The target is the calponin-homology (CH) domain of dystrophin-1 from Caenorhabditis elegans.

Target sequence: EKLSEAIKQWCIEVMKSYEEIDVYDFTSSFRDGHAFNYLIHSYDRKLINLTKTAEMSAIDRIENAFAVAEKTWNVPRLLNPKDLHSDQLDSHSVLCYLMSLYLAMI

Starting nanobody, numbered sequentially along the chain: QVQLAESGGGLVQPGGSLRLSCSASGGGFFFFYMGWYRQAPGKQRELVASIAPFLGGTTNYADSVKGRFTISRDNVEKRVYLEMNNLKPEDTAVYYCNAKNKRDEYWGQGTQVTVSS

Predicted complex (target, then binder):
Amino acid sequence: EKLSEAIKQWCIEVMKSYEEIDVYDFTSSFRDGHAFNYLIHSYDRKLINLTKTAEMSAIDRIENAFAVAEKTWNVPRLLNPKDLHSDQLDSHSVLCYLMSLYLAMI
Amino acid sequence: QVQLAESGGGLVQPGGSLRLSCSASGGGFFFFYMGWYRQAPGKQRELVASIAPFLGGTTNYADSVKGRFTISRDNVEKRVYLEMNNLKPEDTAVYYCNAKNKRDEYWGQGTQVTVSS
Repeated sequence: EKLSEAIKQWCIEVMKSYEEIDVYDFTSSFRDGHAFNYLIHSYDRKLINLTKTAEMSAIDRIENAFAVAEKTWNVPRLLNPKDLHSDQLDSHSVLCYLMSLYLAMI
Repeated sequence: QVQLAESGGGLVQPGGSLRLSCSASGGGFFFFYMGWYRQAPGKQRELVASIAPFLGGTTNYADSVKGRFTISRDNVEKRVYLEMNNLKPEDTAVYYCNAKNKRDEYWGQGTQVTVSS
């Protein structure tokens, strides 16, 4: 789908500025929580403290990004942090969240 | 903060072609509407073309350049281009790269395009 590829390319390009991350899907690539925080940080470095997120657990990193996005742009909680670690995680759920995030930022 | 640098301007004969390039540095490239504006001597700066953020973004053109000019963006290299074909003397102007979002607007220093026989 053209939209999902465009969102994927956005993620890939942002991650070039951040070490040790590849985005190749909408499930496992986001599981450790770094990608969500990097997307927000790439918009405005003041919104995310990367020193603190590096020390967080995966779940806490995901929560940090979702909380910042909700507080800053009213991005709805379409995912819970624990959903990223569920065997039932649907890549469309992550894609919907990322699209909501991107559209709120522009 | 975003910094913009234009290149590719010059002198060209009517009917000729030029390709302008704008490089962007700094954060937030993917969230900016990118555009080209121009200002001829004695006239106000006017929009020539714009392209919405994100890959495959919607383009918009001034009526005077539709069909002759094409804006594009390269999100990997963080560049914006203006392909100008079938140039006319009335296209003579300083061309400025522009980046804007909901809060901020940035301009390049401009590149001169002169269309003259």

All structures and binding changes here come from a model's predictions rather than from measurements.

## Trial 1: Positions 30, 53 and 54

Mutating the binder's Phe30 to Trp in CDR1, with Pro53 to Asn and Phe54 to Trp in CDR2, reduced predicted binding. Neither this variant nor the starting design could be placed reliably on the target, so contacts offered no explanation.

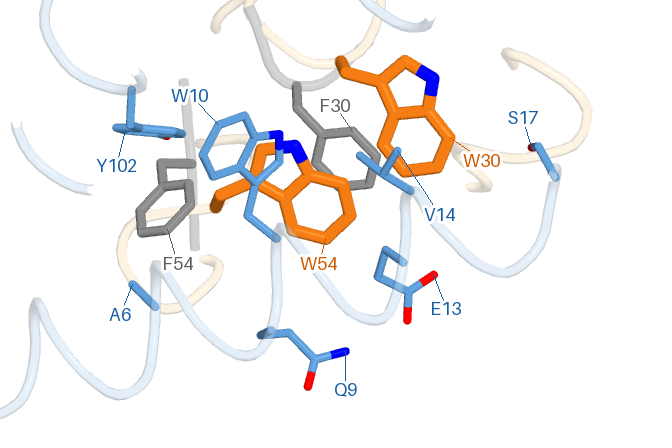
Phe54 to Trp and Phe30 to Trp, with old side chains gray, new ones orange and target residues, including Trp10, Glu13 and Tyr102, blue. Throughout, dashed lines are the polar contacts of just the one model drawn; a bond that most other predictions lack is treated as absent in the text.

## Trial 2: Positions 30, 31 and 54

Phe30 to Lys, Phe31 to Ile and Phe54 to Arg gave a poorer predicted binder than the start. The loops lost aromatic surface and gained positive charge, and the binding mode remained uncertain.

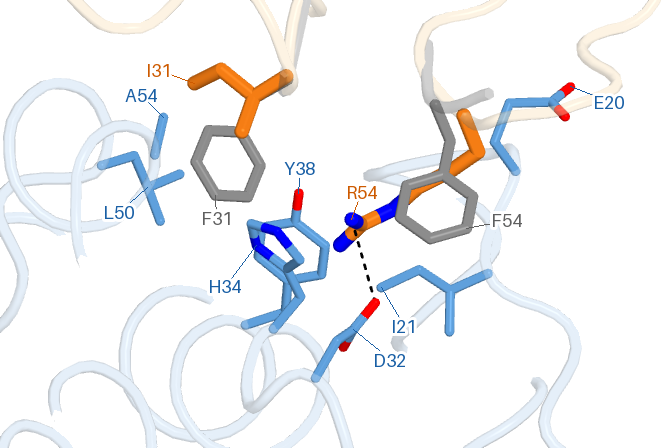
Phe54 to Arg and Phe31 to Ile, with the old binder overlaid on the new pose and target His34 and Tyr38 shown.

## Trial 3: Position 54

Phe54 to Tyr left predicted binding essentially unchanged. Adding a hydroxyl to this CDR2 ring did not settle the pose, and the start remained the running best.

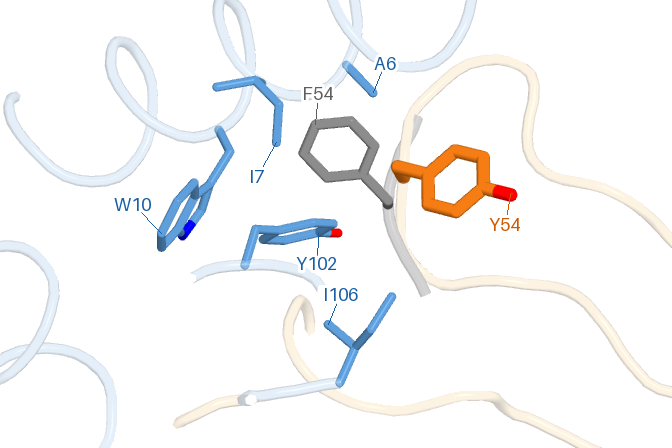
Phe54 to Tyr, with target Ala6, Trp10 and Tyr102.

## Trial 4: Positions 28, 30 and 53

With Gly28 to Ala, Phe30 to Met and Pro53 to Thr, predicted affinity was lower. Replacing glycine and proline alters backbone freedom, but no dependable pose showed whether that mattered.

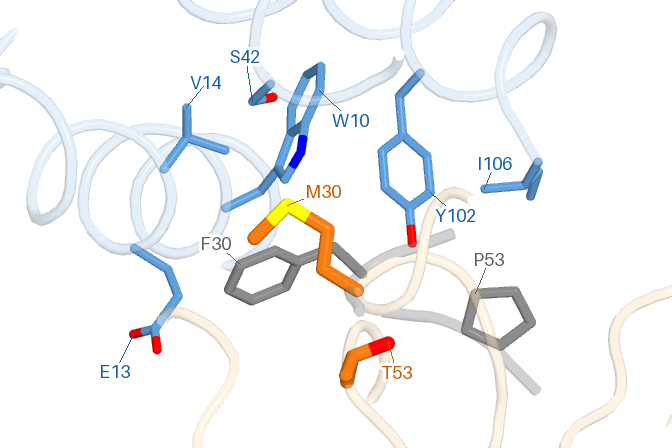
Phe30 to Met and Pro53 to Thr, with target Trp10, Val14 and Ile106.

## Trial 5: Position 104

Asp104 to Thr weakened predicted binding. It removed a negative charge from CDR3, but the docking was too uncertain to assign either side chain a partner.

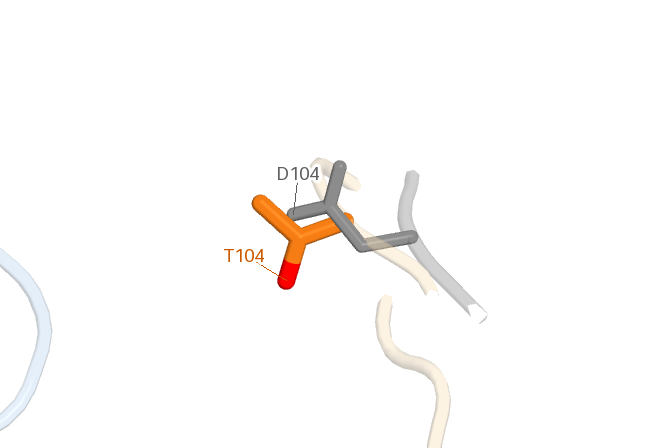
Asp104 to Thr, with no target residue near enough to draw.

## Trial 6: Positions 30, 54 and 102

Phe30 to Asp, Phe54 to Leu and Lys102 to His were together predicted to destabilize the complex. All three loops changed, and there was still no trustworthy interface to interpret.

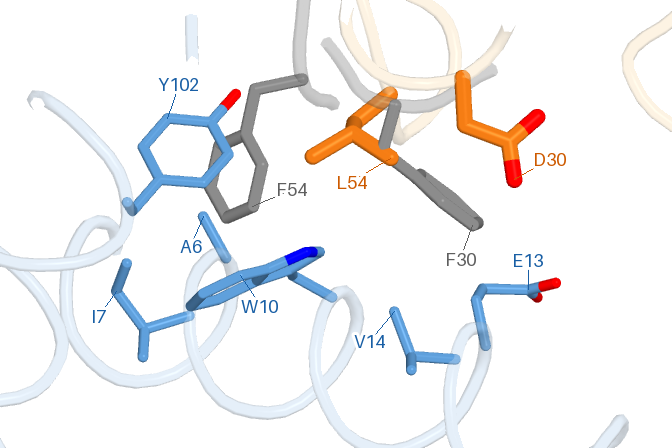
Phe54 to Leu and Phe30 to Asp, with target Trp10, Glu13 and Tyr102.

## Trial 7: Positions 28, 53 and 54

Gly28 to Pro, Pro53 to Lys and Phe54 to Leu lowered predicted affinity. CDR1 gained a rigid residue as CDR2 lost one, and the nanobody's placement stayed unresolved.

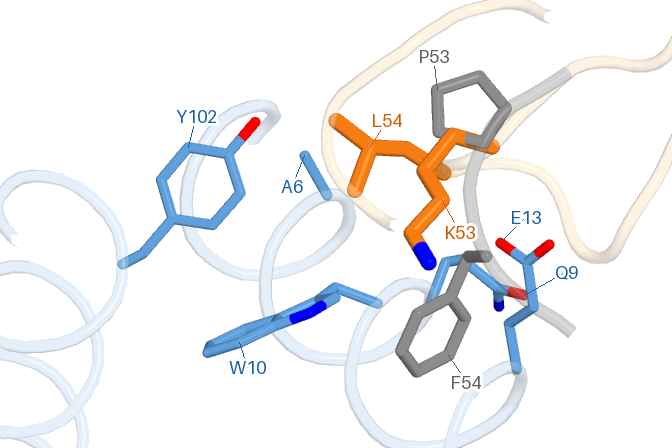
Phe54 to Leu and Pro53 to Lys, with the old binder overlaid on the new pose and target Gln9, Trp10 and Glu13 shown.

## Trial 8: Positions 30, 31 and 54

After Phe30 to Trp, Phe31 to Gly and Phe54 to Tyr, predicted binding was weaker. Since Tyr54 alone had been neutral, the CDR1 pair was the likelier cause, although no reliable contacts could confirm it.

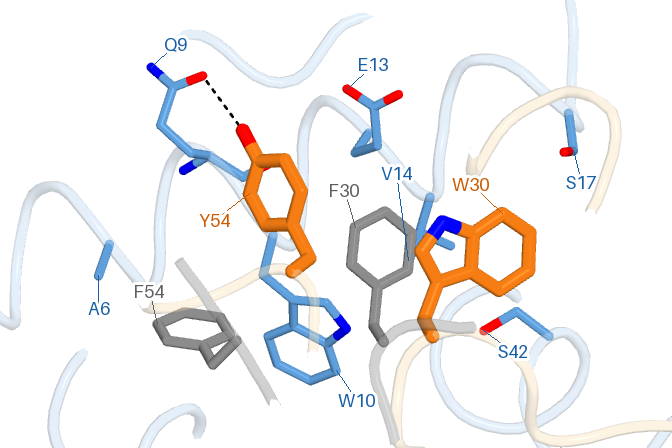
Phe54 to Tyr and Phe30 to Trp, with target Trp10, Glu13 and Val14.

## Trial 9: Positions 30, 53 and 102

Phe30 to Arg, Pro53 to Ser and Lys102 to Asn made a poorer predicted binder. The pose was again ambiguous, and the starting design was still the running best.

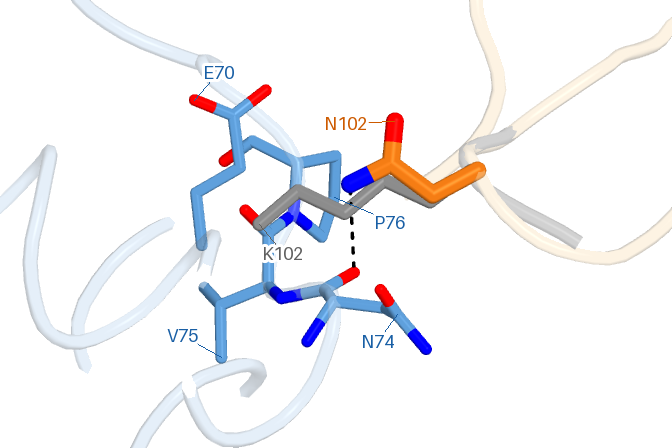
Lys102 to Asn, with the old binder overlaid on the new pose and target Glu70 and Asn74 shown.

## Trial 10: Position 31

Phe31 to Tyr greatly improved predicted binding and became the running best. The nanobody now took a well-defined pose. Its new CDR1 side chain lay against target Trp10, Tyr43, Tyr102, Met105 and Ile106, and hydrogen-bonded to target Trp10 and Ser42.

Tyrosine differs from phenylalanine only by a hydroxyl. The likely reading is that the ring suited this largely hydrophobic pocket between helices, while the hydroxyl satisfied its polar groups and fixed the orientation.

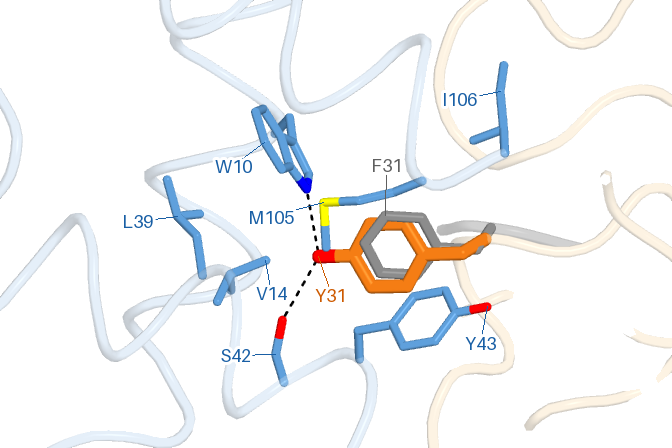
Phe31 to Tyr, with target Trp10, Ser42, Tyr43, Met105 and Ile106.

## Trial 11: Positions 28, 54 and 55

Gly28 to His, Phe54 to Val and Leu55 to Trp reduced predicted binding relative to the Tyr31 design. Binder Phe54 had covered target Gln9, Trp10 and Glu13, whereas Val54 rested on target Tyr102. Binder Leu55 had contacted target Ala6, Trp10 and Tyr102, but the bulkier Trp55 found no consistent partner.

The pose shifted, and new contacts, including a hydrogen bond from binder His28 to the target Ser42 backbone, apparently did not make up for the lost CDR2 packing.

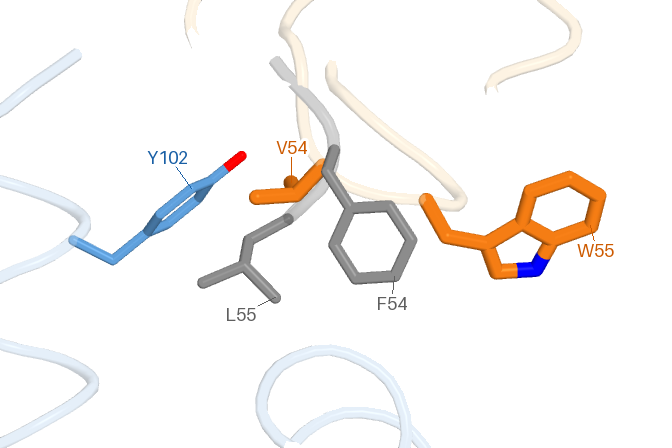
Leu55 to Trp and Phe54 to Val, with the old binder overlaid on the new pose and target Tyr102 shown.

## Trial 12: Positions 54, 102 and 103

Phe54 to Ala, Lys102 to Arg and Arg103 to Gly lowered predicted affinity. Alanine gave up the ring's contacts with target Gln9, Trp10 and Glu13, a plausible cost. In CDR3, Arg102 bonded to the backbone of target Ala104 in place of Leu103 and Ile106, Gly103 lost only glancing contacts, and Asn101 came away from target Ile106. Either loop could have been responsible.

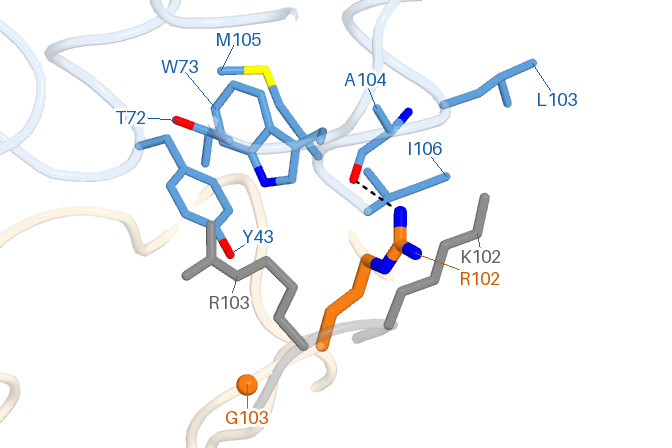
Lys102 to Arg and Arg103 to Gly, with target Trp73, Leu103, Ala104 and Ile106.

## Trial 13: Position 31

Tyr31 to Met was predicted to destabilize the complex. Methionine touched the same hydrophobic residues but lost the hydrogen bonds to target Trp10 and Ser42. The nanobody also moved, taking its Phe54 off target Trp10 and Glu13. This single mutation suggests that a flexible, greasy filling cannot match a rigid ring carrying a hydroxyl here.

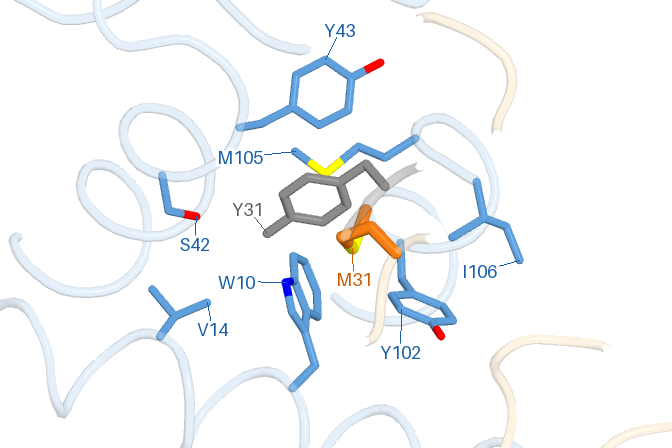
Tyr31 to Met, with target Trp10, Ser42, Tyr43 and Met105.

## Trial 14: Positions 53, 101 and 102

Pro53 to Ala, Asn101 to Gln and Lys102 to Arg made predicted binding far weaker. The defined pose was lost. All three original residues had leaned on target Ile106, with hydrogen bonds from binder Asn101 to target Tyr43 and from binder Lys102 to the target backbone at Leu103 and Ile106. Disturbing that cluster from both loops may have released the domain's C-terminal end, though no mutation can be singled out.

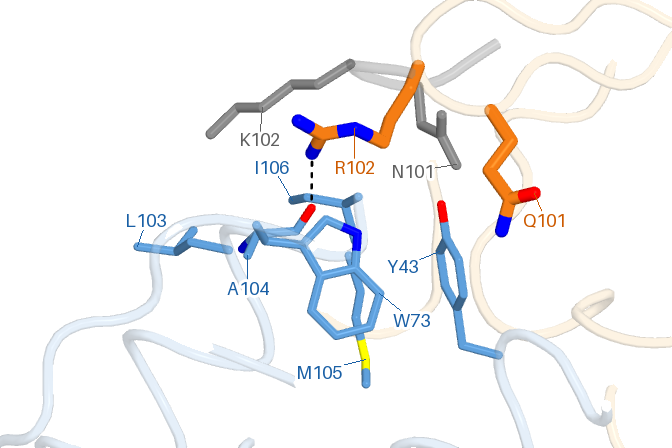
Lys102 to Arg and Asn101 to Gln, with target Tyr43, Leu103 and Ile106.

## Trial 15: Positions 55, 102 and 103

Leu55 to Pro, Lys102 to Arg and Arg103 to Tyr gave a better predicted binder, and all three joined Tyr31 in the running best. Where binder Arg103 had only brushed the surface, Tyr103 lay against target Trp73 and Ala104 and hydrogen-bonded to the latter's backbone. Binder Arg102 bonded to the backbone of target Leu103, Ala104 and Ile106, fitting chemistry for a helix end with exposed carbonyls.

Binder Pro55 lost leucine's contacts, but the backbone hydrogen bond to target Tyr102 passed to neighbouring Phe54. Binder Phe30 also gained contact with target Glu13, and framework Lys78 bonded to target Ser17. The CDR3 contacts plausibly helped, but none of the mutations was tested alone, and Arg102 had also appeared in two poorer variants.

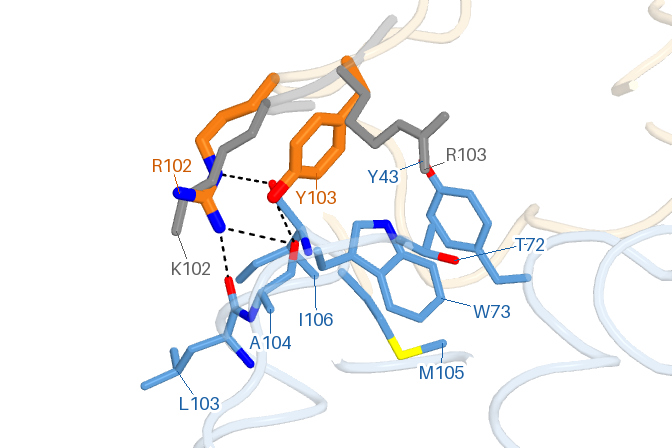
Lys102 to Arg and Arg103 to Tyr, with target Trp73, Leu103, Ala104 and Ile106.

## Trial 16: Positions 27, 53 and 54

With Gly27 to Asn, Pro53 to Asp and Phe54 to Gln, predicted affinity was much lower than for the running best. No reliable pose survived. Binder Gly27 and Pro53 had made only slight contact, so any role was probably in loop shape, while Phe54 had covered target Gln9, Trp10 and Glu13. Polar replacements may have both loosened CDR2 and removed its packing surface.

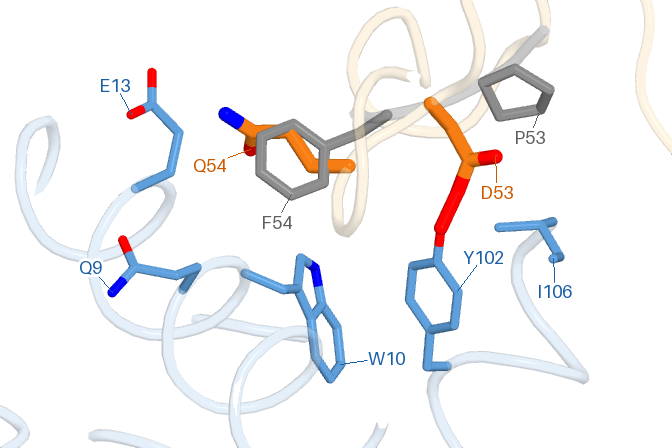
Phe54 to Gln and Pro53 to Asp, with target Gln9, Trp10, Glu13 and Ile106.

## Trial 17: Positions 30, 56 and 57

Phe30 to Leu, Gly56 to Leu and Gly57 to Asn were predicted to stabilize the complex and were kept. Binder Leu56 reached target Tyr102, where glycine had made no lasting contact, and Pro55 now settled against target Ala6, Trp10 and Tyr102. Binder Asn57 had no steady partner.

In exchange, binder Leu30 only grazed target Trp10 and Val14, giving up phenylalanine's packing against Glu13 and Val14. Binder Gly28 lost backbone hydrogen bonds to target Ser42 and Tyr43, and Phe54 left target Trp10. The new CDR2 packing presumably outweighed these losses, though the individual contributions are unknown.

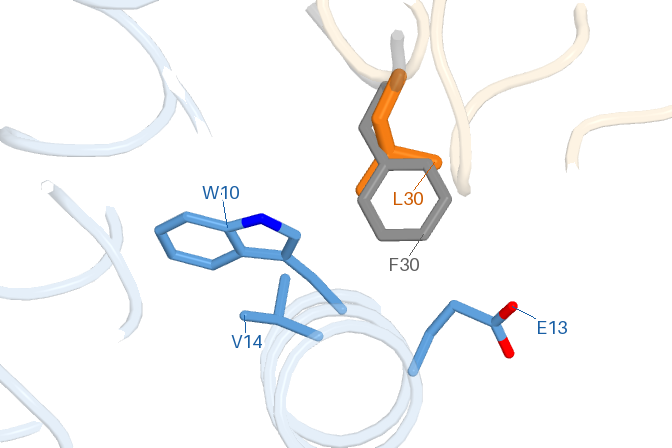
Phe30 to Leu, with target Trp10, Glu13 and Val14.

## What the predictions favor

The best design overall came from trial 17 and was a far better predicted binder than the start. It carried Phe30 to Leu, Phe31 to Tyr, Leu55 to Pro, Gly56 to Leu, Gly57 to Asn, Lys102 to Arg and Arg103 to Tyr.

Final sequence: QVQLAESGGGLVQPGGSLRLSCSASGGGFLYFYMGWYRQAPGKQRELVASIAPFPLNTTNYADSVKGRFTISRDNVEKRVYLEMNNLKPEDTAVYYCNAKNRYDEYWGQGTQVTVSS

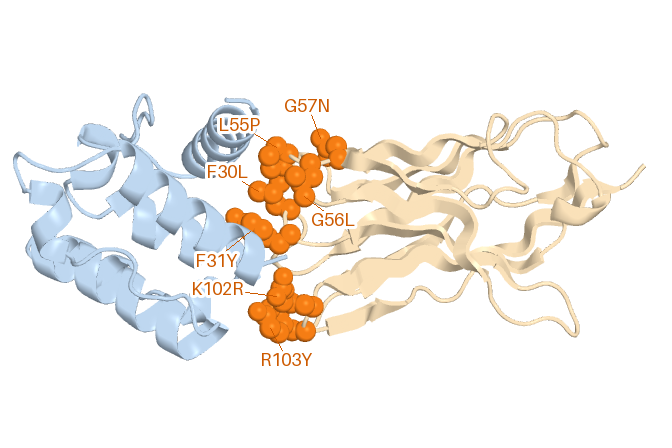
The final complex, with the target pale blue, the binder pale orange and side chains that differ from the start as orange spheres.

The predictions most clearly favor tyrosine at binder position 31, with its ring among target Trp10, Tyr43, Met105 and Ile106 and its hydroxyl bonded to Trp10 and Ser42. Only this residue of the final interface was established as a gain by a single mutation.

In CDR2 they favor a hydrophobic stretch: Pro53 against target Ile106, Phe54 across target Gln9 and Glu13, and Pro55 and Leu56 around target Tyr102. In CDR3 they favor hydrogen-bonding residues beside an aromatic one: Asn101 for target Tyr43, Arg102 for the target's C-terminal backbone, and Tyr103 for target Trp73 and Ala104.

They argue against phenylalanine or methionine at binder position 31. More tentatively, since these mutations came in groups, they disfavor small or polar non-aromatic residues at binder position 54, and replacing Pro53 or lengthening Asn101 where the binder holds target Ile106.